A phenylalanine, set in a loop just after a glutamine, a glycine and a valine, is the landmark of this site on acylphosphatase from Gamasina. All structures and effects described here come from computational prediction, and none has been confirmed by experiment.

Target sequence: MSRCFAKLWISALVVLSTTLWWNLDHLLDLDAMTLRACSFEVFGLVQGVFFRKYTQQEAVKLGVVGWIRNTARGTVEGEIQGPEDNYGDMKRWLETKGSPQSEIAKAIFSDERTIDKRDFESFDIRRTR

Starting minibinder, 63 residues: QNYYATLSKADQIKLFRRMSKIYAEKLAEKAASSSSSSSSEEDEEDLEQLRYNLKELRKLINQ

A model of the two together, with the target as the first chain:
Amino acid sequence: MSRCFAKLWISALVVLSTTLWWNLDHLLDLDAMTLRACSFEVFGLVQGVFFRKYTQQEAVKLGVVGWIRNTARGTVEGEIQGPEDNYGDMKRWLETKGSPQSEIAKAIFSDERTIDKRDFESFDIRRTR
Amino acid sequence: QNYYATLSKADQIKLFRRMSKIYAEKLAEKAASSSSSSSSEEDEEDLEQLRYNLKELRKLINQ
């Protein structure tokens, strides 16, 4: 019984190690992928509902950098930069999900471009100007 | 241009009701949290922004 369990655990560790190596290779490919950037503005019930906090959390999850702030006109605005797939996921989140208590009417993306390196080291919440 | 001002009167009232409910809930959570050390500066900033936006909406609705 113990020898059969030991072989099953060794086989599981090999599968887990192989899976981790595949995930690591994928992450390294993401670092080599095309970086995209845009500015955004989100309209709706988006101020006073922790929208900036949840946006930062999602950006960290996706490896997206940039910034977000509340505007005087009742919207949120900012910039996002990241690998193309994660950038796309972040745009979809800003268009459709947002924070739990938010209600997104629309999101506008502008100045969409390919960049050769990130301009920010993190995703920061900025104060209203 | 202020986003709230671009909405119809009906949509302004709907938004005001929704924001008022959220604001009341957050005040109740703050009052129930007697330690108050759990709030961040960003959380307080969001609460103040919600109050300000409610005032702006009320002005628009009452025009």

The binder's N-terminal loop lies against target Phe43 and Gly44, its first helix covers target Leu45, and its second helix follows the target loop from Gln47 to Phe50. Each trial is built on and compared with the baseline, the best design so far.

## Trial 1

Y3F/E42A is expected to hurt binding greatly. Without its hydroxyl, the binder's ring at position 3 still rests on target Phe43 and Gly44 and adds Ala105, while position 42 stays peripheral. Binder Glu45 loses its salt bridge to target Arg127, which may contribute.

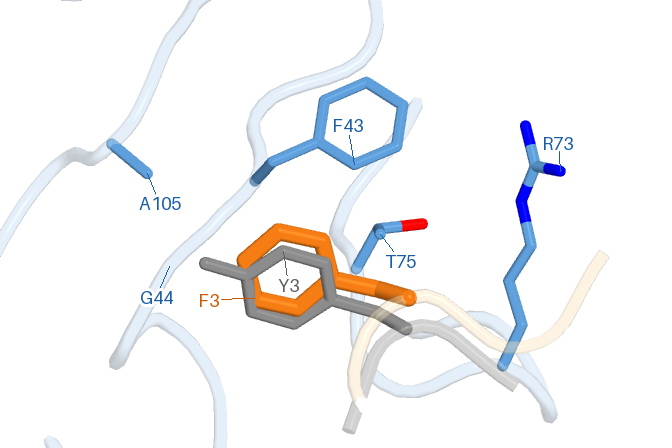
Y3F beside target Phe43, Gly44 and Ala105, with the old side chain gray, the new one orange and target residues blue. The close-ups each come from a single predicted structure, whose polar contacts are dashed; some don't hold up in repeat predictions, and the text doesn't count them.

## Trial 2

With D43I/N53H, the modelled interaction gets much weaker. In the baseline's second helix, Asp43 pairs with target Lys53 and Asn53 hydrogen-bonds to target Gln47. Isoleucine cannot form that salt bridge, but the variant has no reliable placement to reveal the cause.

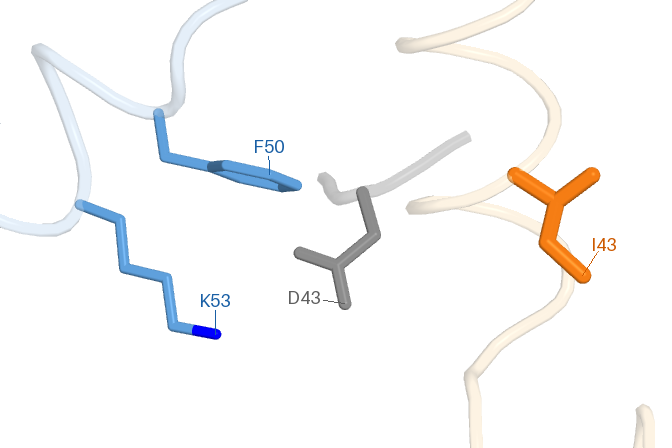
D43I overlaid on the earlier pose, near target Phe50 and Lys53.

## Trial 3

R18K/D43W is computed to be strongly unfavorable. Arg18, in the binder's first helix, lies on target Leu45 and pairs with Glu103. Lysine retains its charge, whereas tryptophan replaces an acid with a bulky ring; the new contacts are uncertain.

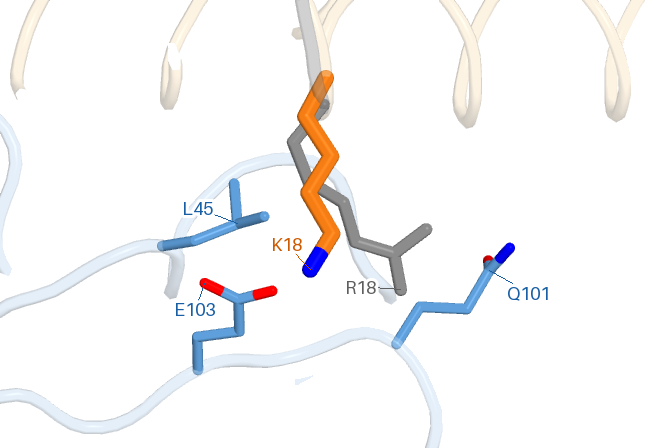
R18K overlaid on the earlier pose, near target Leu45 and Glu103.

## Trial 4

R18K/E42Y leaves predicted binding about level and is not kept. Binder Lys18 maintains the salt bridge to target Glu103 but leaves Leu45, and binder Tyr42 meets target Ile125. Lysine's tolerance here suggests that tryptophan is the greater problem in trial 3.

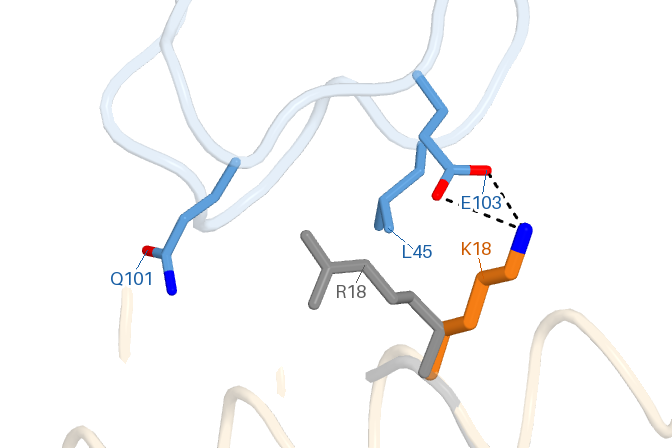
R18K with target Leu45, Gln101 and Glu103.

## Trial 5

K26P/L50I is predicted to diminish binding sharply. Binder Lys26 rests on target Phe50 and hydrogen-bonds to Gln101; proline does neither, while binder Ile50 still meets target Gly48. Binder Ile22 and Glu25 also lose contacts, plausibly because proline, lacking a backbone NH, disturbs the first helix.

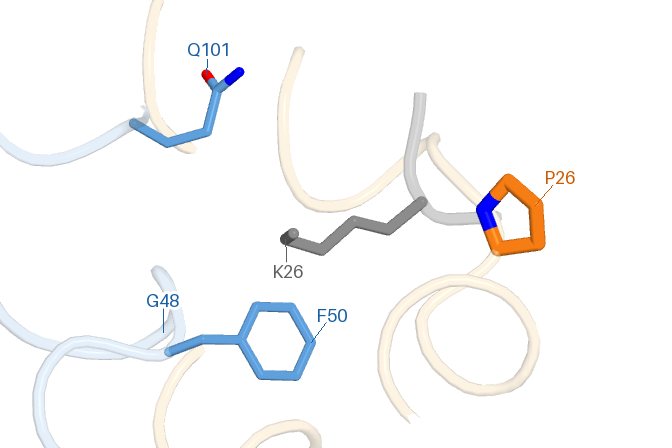
K26P near target Gly48, Phe50 and Gln101.

## Trial 6

Q1F/Q49E makes the modelled interaction far weaker. Binder Gln1 only grazes the target, but Gln49, in the second helix, hydrogen-bonds to target Gln47. Glutamate lacks the amide's hydrogen-bond donor, a possible cause that the uncertain structure cannot confirm.

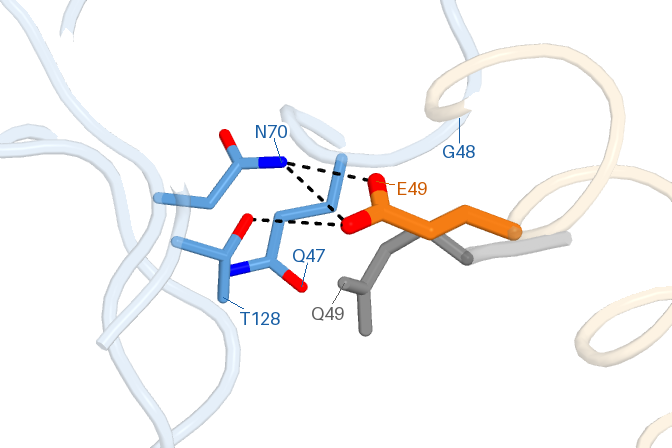
Q49E near target Gln47, Gly48 and Asn70.

## Trial 7

Y3I/R18H is expected to hurt severely. The binder gives up the ring lying on target Phe43 and the long cation reaching target Glu103. Either loss could matter, and no dependable arrangement of the complex emerges.

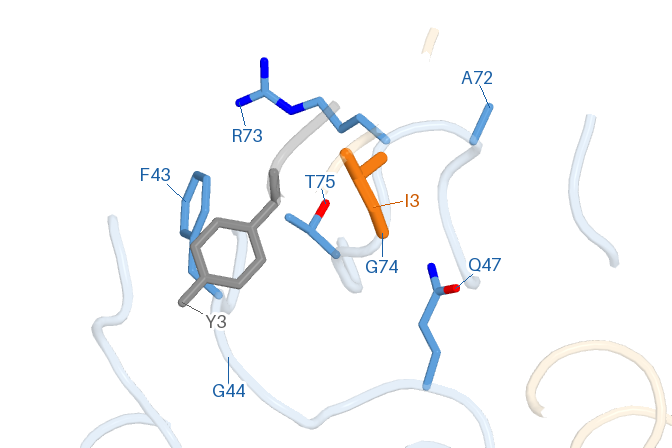
Y3I superimposed on the earlier pose, beside target Phe43, Gly44 and Arg73.

## Trial 8

The computed effect of N2E/E42D is highly unfavorable. Both binder positions go from marginal contact to salt bridges, Glu2 with target Arg73 and Asp42 with target Arg127. However, binder Tyr4 leaves target Gly74, and binder Lys26 loses its hydrogen bond to target Gln101. Peripheral charge pairs, competing with water, may offer too little compensation.

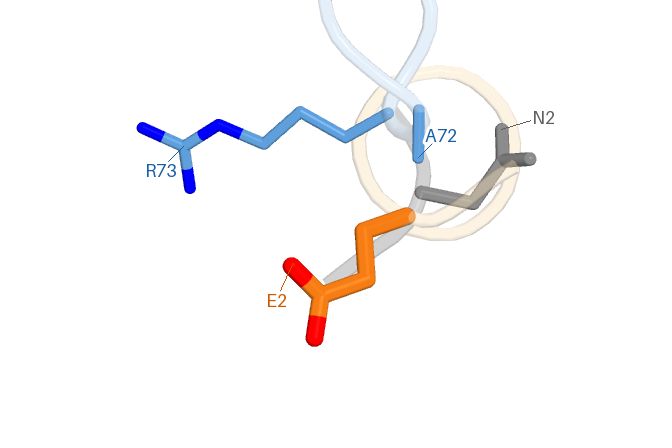
N2E beside target Ala72 and Arg73.

## Trial 9

N2E/Y3H is predicted to diminish binding greatly. Histidine offers target Phe43 a smaller, more polar ring than tyrosine, but the binder cannot be placed reliably, and this effect is inseparable from that of the added acid.

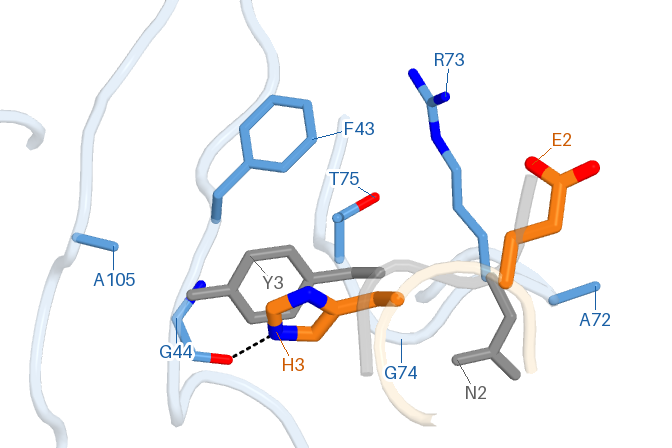
N2E/Y3H with target Phe43, Gly44 and Arg73.

## Trial 10

Under Y3L/D43N, the modelled interaction weakens drastically. The mutations remove the aromatic ring facing target Phe43 and the charge facing target Lys53. Where the replacements settle is unresolved.

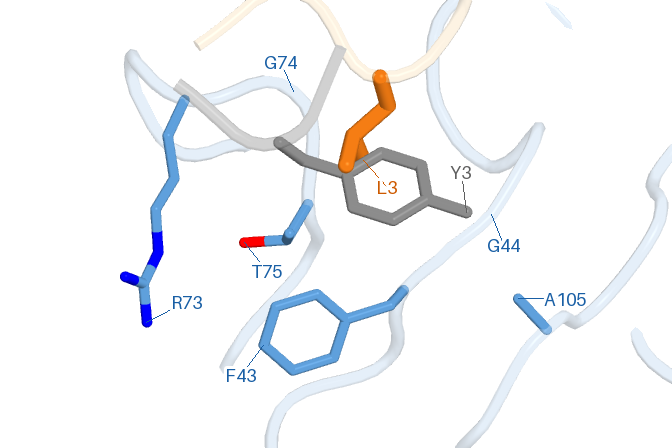
Y3L near target Phe43, Gly44 and Arg73.

## Trial 11

Q49D/N53I is computed to be very unfavorable. The binder loses its hydrogen bonds to target Gln47, although Ile53 still leans on that residue and Asp49 turns to target Arg52 and Asn70. The first helix also loses its hydrogen bonds to target Gln101, so the new contacts appear to be poor substitutes.

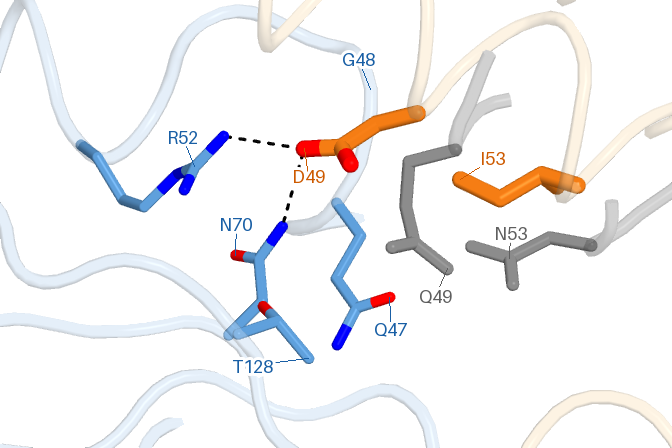
Q49D/N53I with target Gln47, Arg52 and Asn70.

## Trial 12

E25F/Q49L is expected to hurt considerably. Binder Glu25 and Gln49 hydrogen-bond to target Gln101 and Gln47, respectively. Hydrocarbon side chains cannot satisfy those amides, which may be why no clear binding mode emerges.

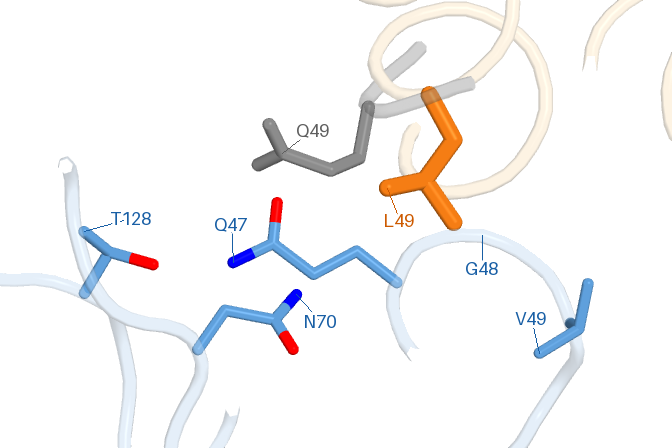
Q49L overlaid on the earlier pose, near target Gln47 and Asn70.

## Trial 13

L27F/L50F gives a much weaker modelled interaction. Binder position 27 makes no lasting target contact either way, and position 50 stays on target Gly48. Despite gains elsewhere, binder Ile22 leaves target Val49 and Gln101, suggesting that the added bulk unsettles the first helix.

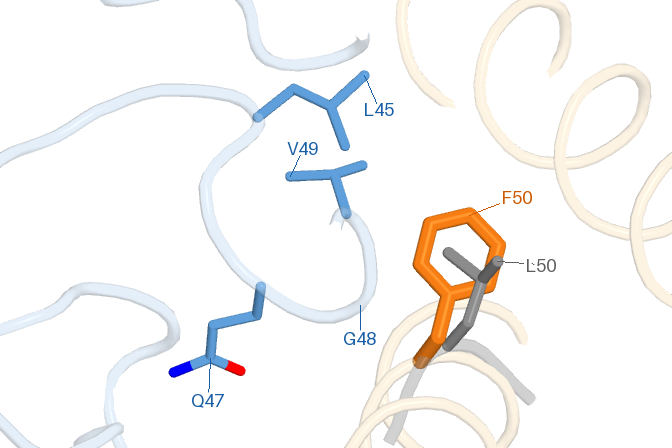
L50F beside target Leu45, Gly48 and Val49.

## Trial 14

E42D/D46E is predicted to boost binding and replaces the starting design as the baseline. In the second helix, binder Asp46 hydrogen-bonds to the backbone of target Phe50 and pairs with Arg52. Glutamate, one methylene longer, keeps these contacts and also reaches the backbone of target Gly48 and Val49, while binder Asp42 only brushes the target. A loop's backbone NH groups can cradle a carboxylate, so the extra reach is a plausible explanation, although neither mutation is tested alone.

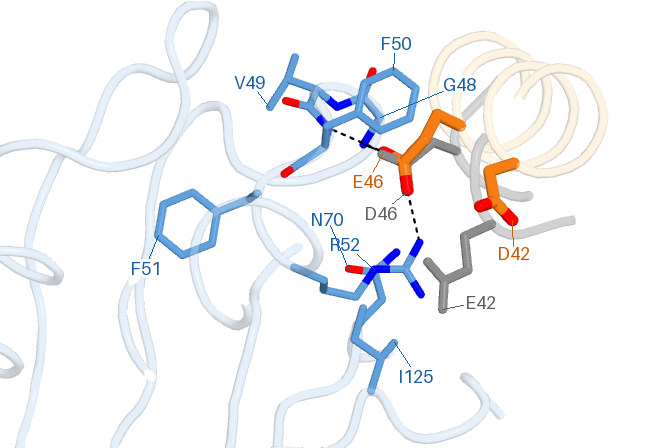
E42D/D46E with target Gly48, Val49, Phe50 and Arg52.

## Trial 15

Y3F/R18M is computed to be markedly unfavorable. Binder Met18 still touches target Leu45 and Glu103 but cannot form the salt bridge, and binder Phe3 loses the contact that this baseline's tyrosine makes with target Thr75. Packing alone seems insufficient at one or both positions.

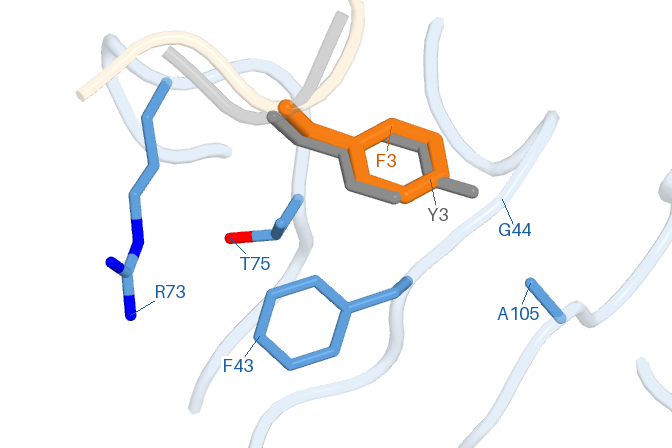
Y3F beside target Phe43, Gly44 and Thr75.

## Trial 16

With N2S/D43L, the modelled interaction gets stronger, and both mutations join the baseline. Binder Ser2, like the asparagine it replaces, only skims target Arg73. Binder Asp43 already lacks its salt bridge to target Lys53 after trial 14, so leucine may better suit the remaining contact with target Phe50. Binder Lys26 also returns to that ring, and binder Gln49 gains a hydrogen bond to target Asn70. Each mutation's share is unknown.

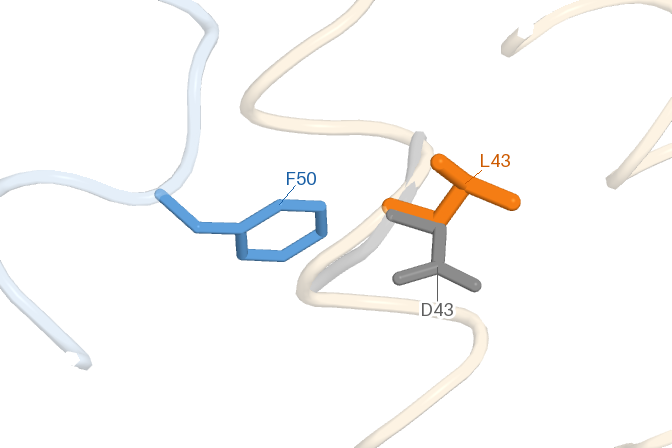
D43L against target Phe50.

## Trial 17

I22V/E46L is expected to hurt badly. Binder Leu46 still touches target Gly48 but forfeits the backbone hydrogen bonds and the salt bridge to target Arg52. The shorter binder Val22 keeps target Leu45 while losing Val49 and Gln101. The binder shifts on the site, consistent with the loss of an anchor.

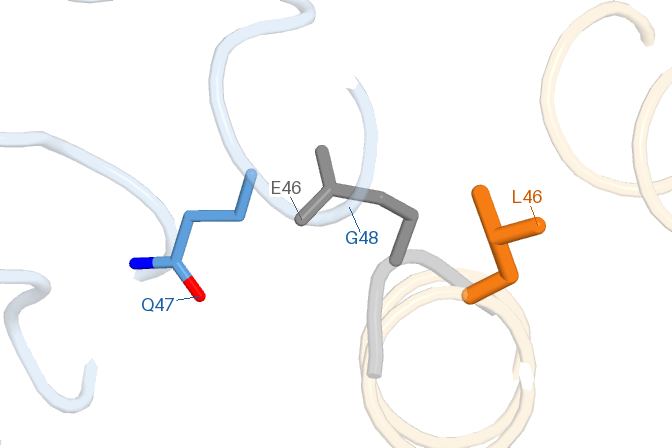
E46L near target Gln47 and Gly48, with the old binder overlaid on the new pose.

## Trial 18

A24E/K26Y is computed to be roughly neutral, and the baseline stands. Binder position 24 stays off the interface. Binder Tyr26 keeps contact with target Phe50 but lacks lysine's hydrogen bond to target Gln101, suggesting that this bond is dispensable here.

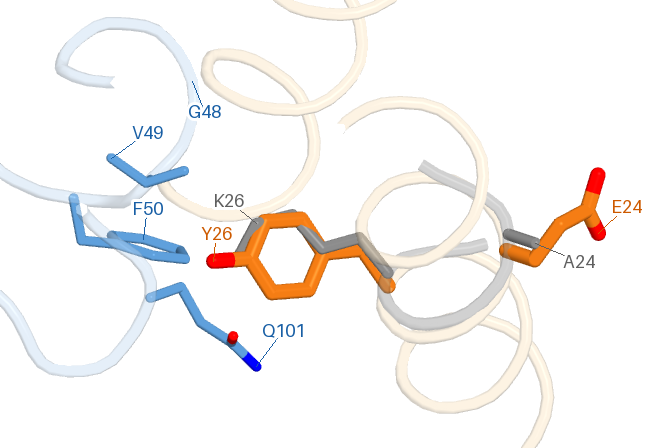
A24E/K26Y with target Phe50 and Gln101.

The best design overall comes from trial 16 and carries N2S/E42D/D43L/D46E. Its interface is confidently modelled, and its predicted binding is far stronger than that of the start.

Final sequence: QSYYATLSKADQIKLFRRMSKIYAEKLAEKAASSSSSSSSEDLEEELEQLRYNLKELRKLINQ

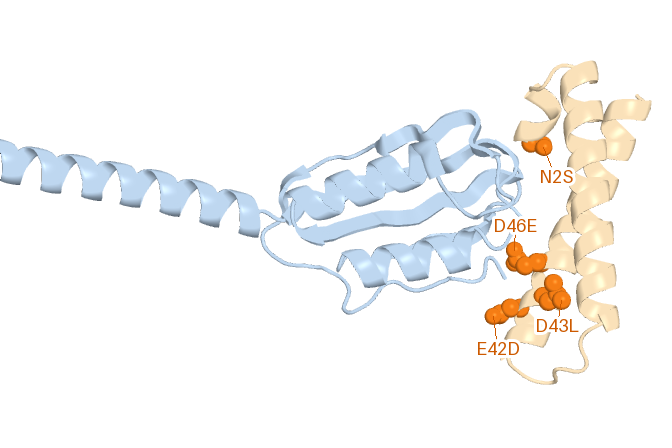
The final complex, with the target pale blue, the binder pale orange and side chains that differ from the start as orange spheres.

The predictions favor a binder that offers the target loop both a carboxylate and nonpolar cover: glutamate at position 46 for the loop backbone and target Arg52, and leucine at 43 for target Phe50. Binder Leu15, Met19 and Ile22 supply hydrophobic packing around target Leu45, and binder Leu50 covers target Gly48. The favored design also keeps tyrosine at 3 against target Phe43, a positive charge at 18 for target Glu103, glutamate at 45 for target Arg52 and Arg127, and amides at 49 and 53 for target Gln47.

Because the mutations come in pairs, individual preferences remain inferences. The predictions argue against proline in the first helix, added bulk at binder positions 27 and 50 together, hydrophobic replacements for the polar groups at 46, 49 and 53, and peripheral salt bridges gained at the expense of existing contacts.